The starting design is an 84-residue minibinder that lays its N-terminal loop and two helices against a SET domain-containing protein-lysine N-methyltransferase from Bacteroidota.

Target: MVTPSLPGYLFVARTKDKGRGVFTSRAISKGEVIEVCPMIVFSRKDRLYIDSTFLYEYYFEWGKNQKKGALALGFGSVYNHSYQPNARYEPDFDLNIMEFIAIRDIVAGEEITTNYNYDPEDDSPVWWEKSQGKKKKQHP

Starting design: GPSYKAFTLEKAKKLFEKFYERHKNQPNFQEELKEFLERQLRNAKQEDYKDYDKLEEAIKIVLEEGKTPEKAKELFFREMKKLE

Modelled complex:
């Protein structure tokens, strides 16, 4: 059983063009669980209100039918998107946690990224790329 | 926000094409293939894909008999076609 934890080697820093991101102070091996985040889960009704706010850009669709939403604690809401990620995320809808798992060796000082389409191989445009060249999501 | 996307055969085939082109010349192809196919199975199970048992059997064939990237590609598409 995987339980949430706050690893001491993760830190937030500014990126060149994506605002803040999550970085590691130590090397992380492929296959290693980087972080297990508890999720604040909210109902479909609450999600409708939240969708009109900037938090739309941060929360995960949640539940097997994807009608709920969930905001990740720890650093889970701060990882940036990449089409060539070094990590992936895997939800557990029963335990209400999100695991972040390295899919490449990650060196100390490197930014940790995921593919916001879920599967690391999915190159479908993310939502801000679908809107006539809208500017990238940036973590303030 | 970031998404979780439901499994479909068409999605899996499209993702495999991207996977194959990215990994076909890599020395760790077989390790990456196993991880890719297991992700597809995990996704299919989580959404209660109607032919999960057949998909699982198909993926086992690809892993057991697809010992080269070219053979794995041939087998993957052959097995996915049986599920259509």
């Amino acid at each position: 059983m995987v339980t949430p934890s706050l690893p001491g080697y993760l830190f937030v820093a500014r990126t060149k063009d994506k605002g803040r991101g999550v970085f590691t102070s130590r090397a992380i091996s492929k296959g290693e669980v980087i972080e297990v985040c508890p999720m604040i889960v909210f109902s479909r009704k609450d999600r409708l209100y939240i969708d009109s706010t900037f938090l739309y850009e941060y929360y995960f669709e949640w539940g097997k039918n994807q009608k709920k939403g969930a905001l990740a604690l720890g650093f889970g809401s701060v990882y940036n998107h990449s089409y060539q990620p070094n990590a992936r995320y895997e939800p557990d809808f029963d335990l209400n946690i999100m695991e972040f798992i390295a899919i490449r060796d990650i060196v100390a000082g490197e930014e940790i990224t995921t593919n916001y389409n879920y599967d690391p191989e999915d190159d479908s445009p993310v939502w801000w790329e679908k809107s006539q060249g809208k500017k990238k999501k940036q973590h303030p | 926000g970031p998404s979780y996307k439901a499994f479909t055969l068409e999605k899996a085939k499209k993702l495999f094409e991207k996977f194959y082109e990215r990994h076909k010349n890599q020395p760790n192809f077989q390790e990456e293939l196993k991880e890719f196919l297991e992700r597809q199975l995990r996704n299919a199970k989580q959404e209660d894909y109607k032919d999960y048992d057949k998909l699982e059997e198909a993926i086992k064939i690809v892993l057991e008999e697809g010992k080269t990237p070219e053979k794995a590609k041939e087998l993957f598409f052959r097995e996915m076609k049986k599920l259509e």

The binder's loop sits among the target's Phe60, Tyr89, Tyr116 and Tyr118. Helix 1 faces the acidic target loop from Asp119 to Asp123, while helix 2 reaches target Lys30, Glu90 and Asp119. All structures and binding effects here are computed, not measured. Each design mutates the baseline, the best binder so far.

In helix 1, Leu15 rests against target Asp119, Glu121 and Asp122. What happens on changing leucine 15 to lysine?

Prediction: Computed binding goes down, and the complex has no reliable arrangement. Acidic neighbors apparently do not make up for replacing leucine's shape.

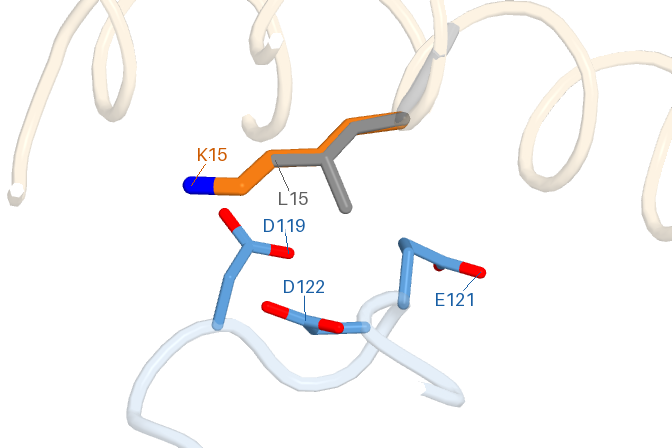
Leucine 15 to lysine, overlaid on the earlier pose, with the old side chain gray, the new one orange, and target Asp119, Glu121 and Asp122 blue. In every panel, a dashed line is a polar contact in that particular model; the discussion ignores those that don't recur across predictions.

Glu32, in helix 2, forms a salt bridge with target Lys30. Does changing glutamate 32 to glutamine matter?

Prediction: Computed binding holds steady, and the baseline stays. Glutamine only grazes Lys30, but binder Glu31 and Glu35 also pair with that lysine and may compensate.

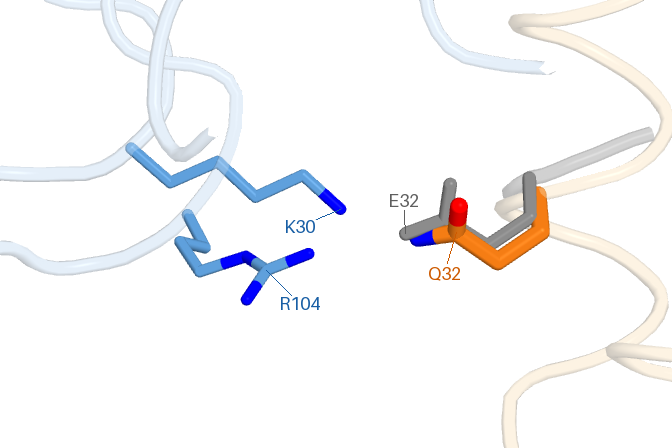
Glutamate 32 to glutamine, with target Lys30 and Arg104.

On the same helix, Gln40 hydrogen-bonds to target Asp119. How does glutamine 40 to leucine fare?

Prediction: Computed binding falls, leaving the binder's placement uncertain. A nonpolar side chain is probably a poor neighbor for this carboxylate.

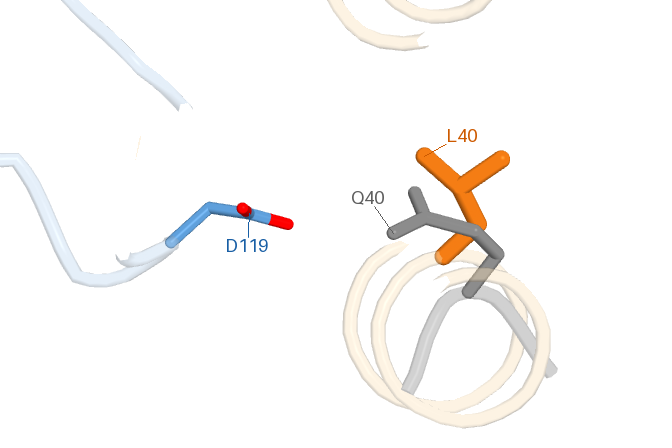
Glutamine 40 to leucine, beside target Asp119.

What about leucine 15 to methionine, where the binder meets target Asp119, Glu121 and Asp122?

Prediction: Computed binding goes down, with no trustworthy pose to inspect. Methionine is hydrophobic too, so leucine's branched shape may be what counts.

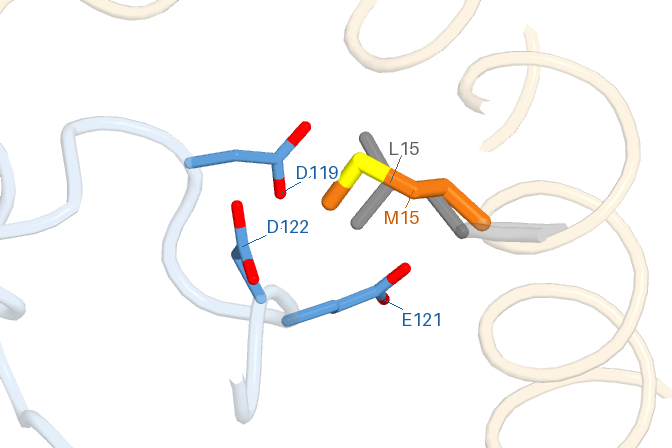
Leucine 15 to methionine, with target Asp119, Glu121 and Asp122.

Arg22, in helix 1, lies against target Glu121 and forms a salt bridge with it. What follows from arginine 22 to glutamine?

Prediction: The mutation lowers computed binding, and no dependable pose emerges. Glutamine is shorter and neutral, so losing the charge pair is a likely cause.

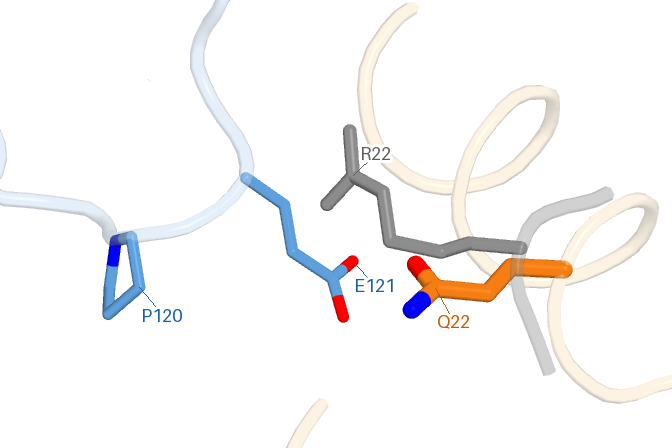
Arginine 22 to glutamine, near target Pro120 and Glu121.

Glu47, in helix 2, has no consistent contact with the target. What does glutamate 47 to threonine do?

Prediction: Computed binding goes up sharply, and this becomes the baseline. Thr47 merely brushes target Lys64. Elsewhere, binder Tyr4 gains a hydrogen bond to target Glu90 and binder Asn43 settles against target Tyr118, while the side chain of binder Ser3 loses its bond to the target's Tyr116 backbone. The benefit may be indirect, since threonine's own contact does not explain it.

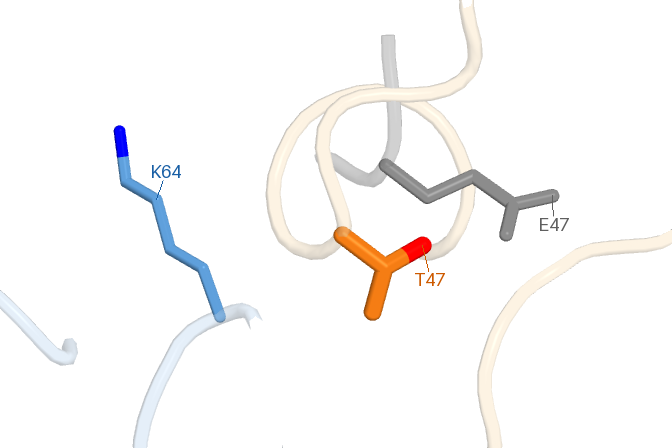
Glutamate 47 to threonine, with target Lys64.

Phe19, in helix 1, leans on target Glu121. What is the effect of phenylalanine 19 to tyrosine?

Prediction: Computed binding drops. Tyrosine still meets Glu121, so the contacts leave the cost of its added hydroxyl unexplained.

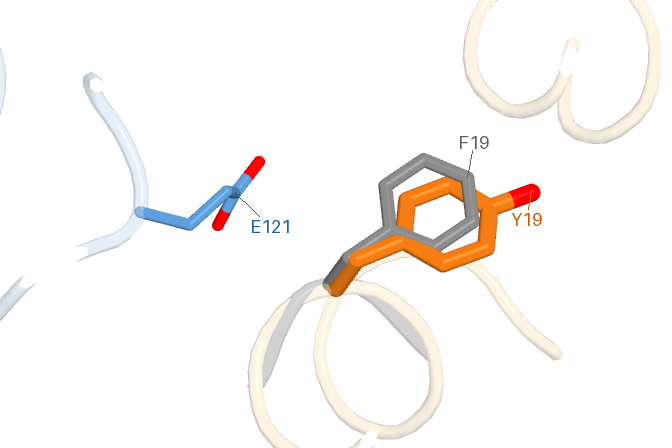
Phenylalanine 19 to tyrosine, beside target Glu121.

Back at the salt bridge with target Glu121, how does arginine 22 to methionine turn out?

Prediction: Computed binding goes down steeply. Methionine finds no lasting target contact. Together with the glutamine result, this suggests that the position needs positive charge.

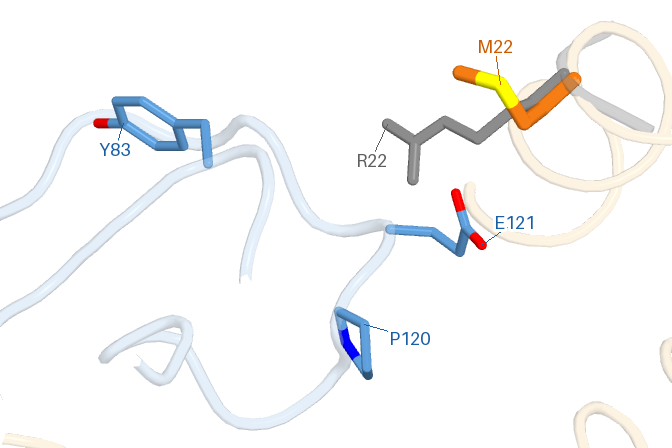
Arginine 22 to methionine, with target Tyr83, Pro120 and Glu121.

Lys14, in helix 1, has no regular partner on the target. What comes of lysine 14 to glutamate?

Prediction: Computed binding rises, and the mutation is kept. Glu14 sits near target Asp122, a like-charge pairing that does not explain the gain. New hydrogen bonds elsewhere might: binder Lys11 reaches target Ser124, and binder Ser3 and Arg22 reach the backbones of target Tyr116 and Glu121, respectively, although Arg22 loses its packing against Glu121.

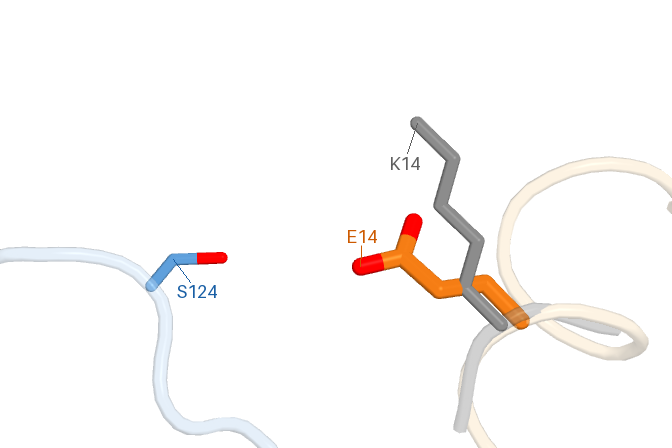
Lysine 14 to glutamate, with target Ser124.

In helix 2, Glu35 pairs with target Lys30, while Arg42 touches and salt-bridges target Glu90, close to target Arg88. What if glutamate 35 to aspartate and arginine 42 to lysine come together?

Prediction: Computed binding goes up, and both join the baseline. Asp35 keeps the Lys30 bridge. Lys42 stays against Glu90 and near Arg88 but lacks the salt bridge. Smaller side chains may fit better, though neither mutation can be credited alone.

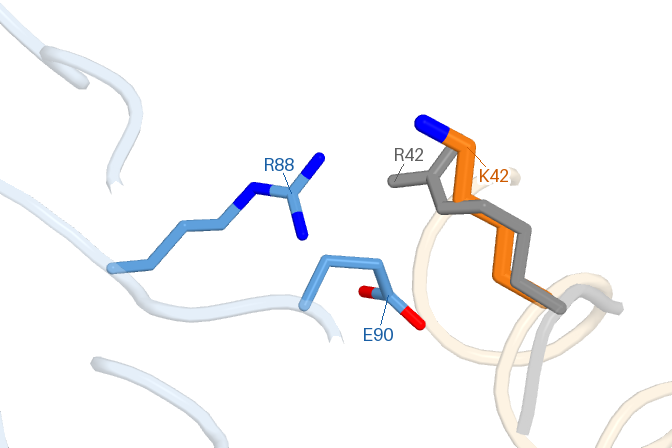
Arginine 42 to lysine, with target Arg88 and Glu90.

Lys5, in the binder's loop, now only skims target Gln66, Asn117 and Asp122, and Phe36, in helix 2, skims target Asp119 and Glu121. How do lysine 5 to glutamine and phenylalanine 36 to tyrosine fare together?

Prediction: The pair brings computed binding down. Gln5 keeps the same light contacts, while Tyr36 retains only Asp119. Binder Lys11 and Arg22 lose their recent hydrogen bonds, and binder Arg39 approaches the like-charged target Arg88. These shifts may account for the decline, which cannot be assigned to either mutation.

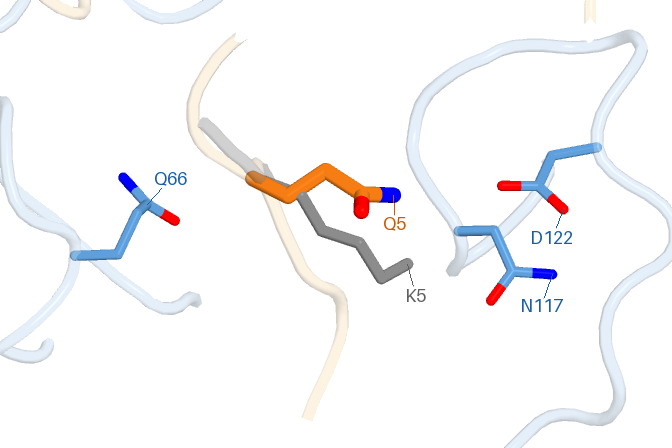
Lysine 5 to glutamine, with target Gln66, Asn117 and Asp122.

Starting from those same light contacts of Lys5, what does lysine 5 to proline do?

Prediction: Computed binding increases, giving a new baseline. Pro5 lightly touches target Glu61, Gln66, Asn117 and Tyr118. Binder Ser3 now rests against Glu61, and the backbone of binder Tyr4 hydrogen-bonds to Glu61 instead of Gln66. Proline restricts backbone motion and may hold the loop in a suitable shape.

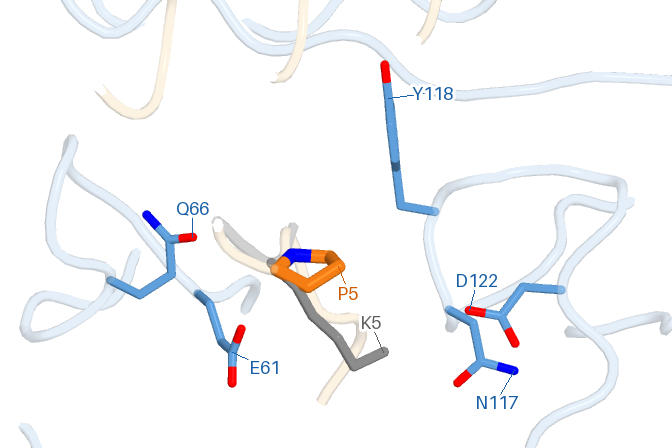
Lysine 5 to proline, with target Glu61, Gln66, Asn117, Tyr118 and Asp122.

Gln46, in helix 2, lies against target Phe93 and hydrogen-bonds to the backbone of target Pro91. Does changing glutamine 46 to glutamate matter?

Prediction: Computed binding is essentially unchanged, so glutamine stays. Glu46 keeps the Phe93 contact without the hydrogen bond, suggesting that this bond adds little.

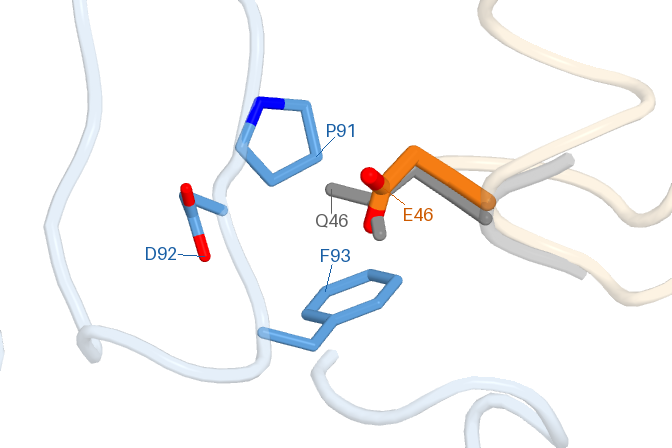
Glutamine 46 to glutamate, with target Pro91, Asp92 and Phe93.

Asn43, also in helix 2, sits against target Tyr118. What happens with asparagine 43 to isoleucine?

Prediction: Computed binding goes down. Isoleucine still meets the ring, so the contacts offer no clear reason; its branched, nonpolar shape may fit less well.

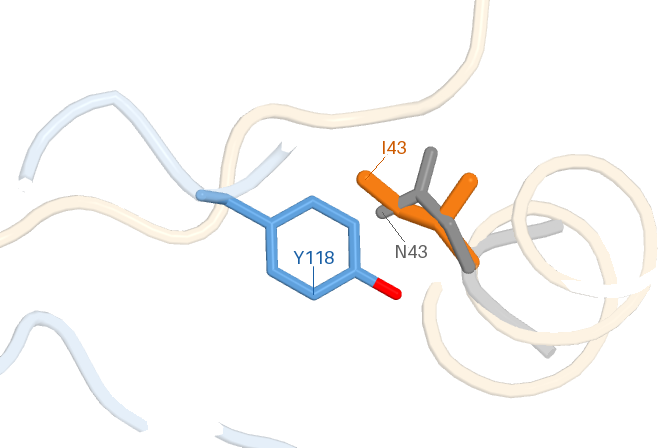
Asparagine 43 to isoleucine, beside target Tyr118.

At the hydrogen bond to target Asp119, what follows from glutamine 40 to asparagine?

Prediction: Computed binding stays level, and the baseline is retained. The shorter amide scarcely reaches Asp119, while binder Arg39 now presses against that residue. Given leucine's result, polarity may matter more here than the particular bond.

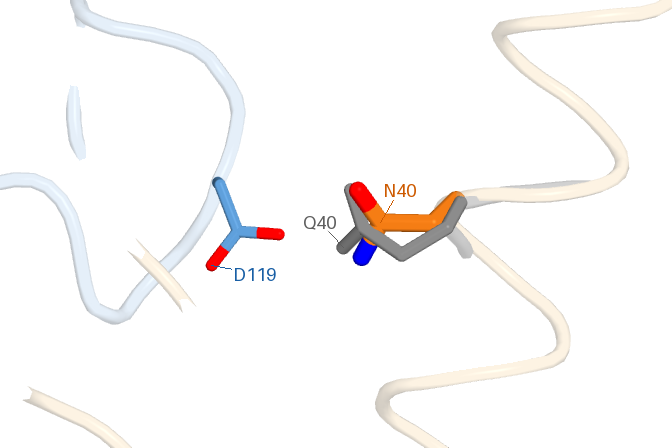
Glutamine 40 to asparagine, near target Asp119.

Binder Leu15 now rests on target Asp119 and Asp122. How does leucine 15 to glutamine turn out?

Prediction: Computed binding falls sharply. Gln15 touches Asp122 and hydrogen-bonds to its side chain and backbone, but the Asp119 contact disappears, as does the bond from binder Lys11 to target Ser124. As with lysine and methionine, leucine's fit seems hard to replace.

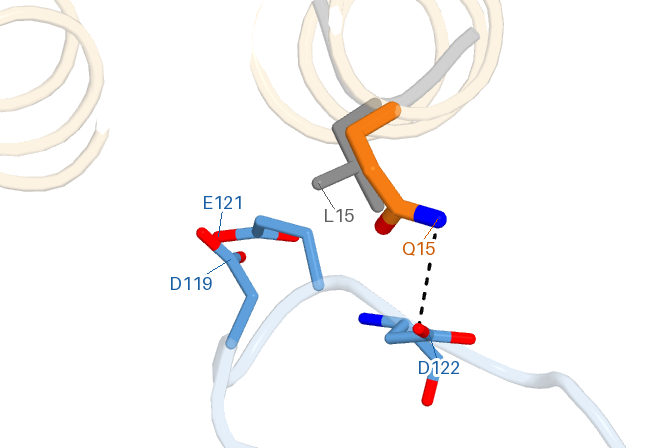
Leucine 15 to glutamine, with target Asp119, Glu121 and Asp122.

The best design combines lysine 5 to proline, lysine 14 to glutamate, glutamate 35 to aspartate, arginine 42 to lysine and glutamate 47 to threonine. Its computed binding is far above the starting design's, and its interface is predicted with confidence.

Final design: GPSYPAFTLEKAKELFEKFYERHKNQPNFQEELKDFLERQLKNAKQTDYKDYDKLEEAIKIVLEEGKTPEKAKELFFREMKKLE

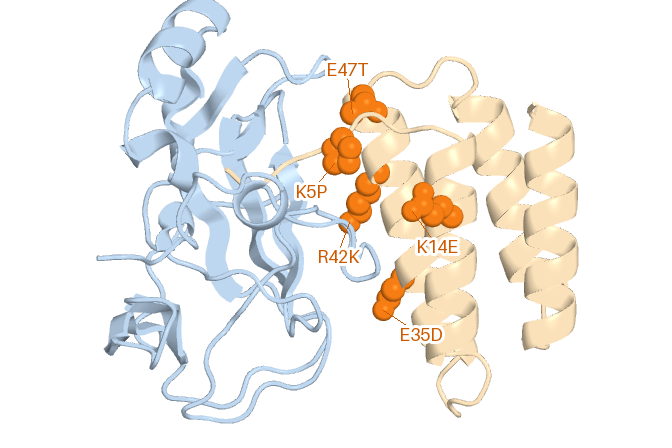
The final complex, with the target pale blue, the binder pale orange, and side chains that differ from the start as orange spheres.

The predictions favor a binder whose N-terminal loop sets Pro2 and Tyr4 against the target's aromatic residues, with proline at position 5. Facing the target's acidic loop, they favor leucine at 15, phenylalanine at 19, arginine at 22 and a polar amide at 40, with binder Lys11, Lys18 and Arg39 supplying further salt bridges. On helix 2, the preferred design has acidic side chains around target Lys30, Asp35 together with Lys42, asparagine at 43 and, especially, threonine instead of glutamate at 47.

The predictions argue against replacing the binder's Leu15, even to gain hydrogen bonds, and against removing the charge at 22, adding a hydroxyl at 19, or putting branched hydrophobic side chains at 40 or 43.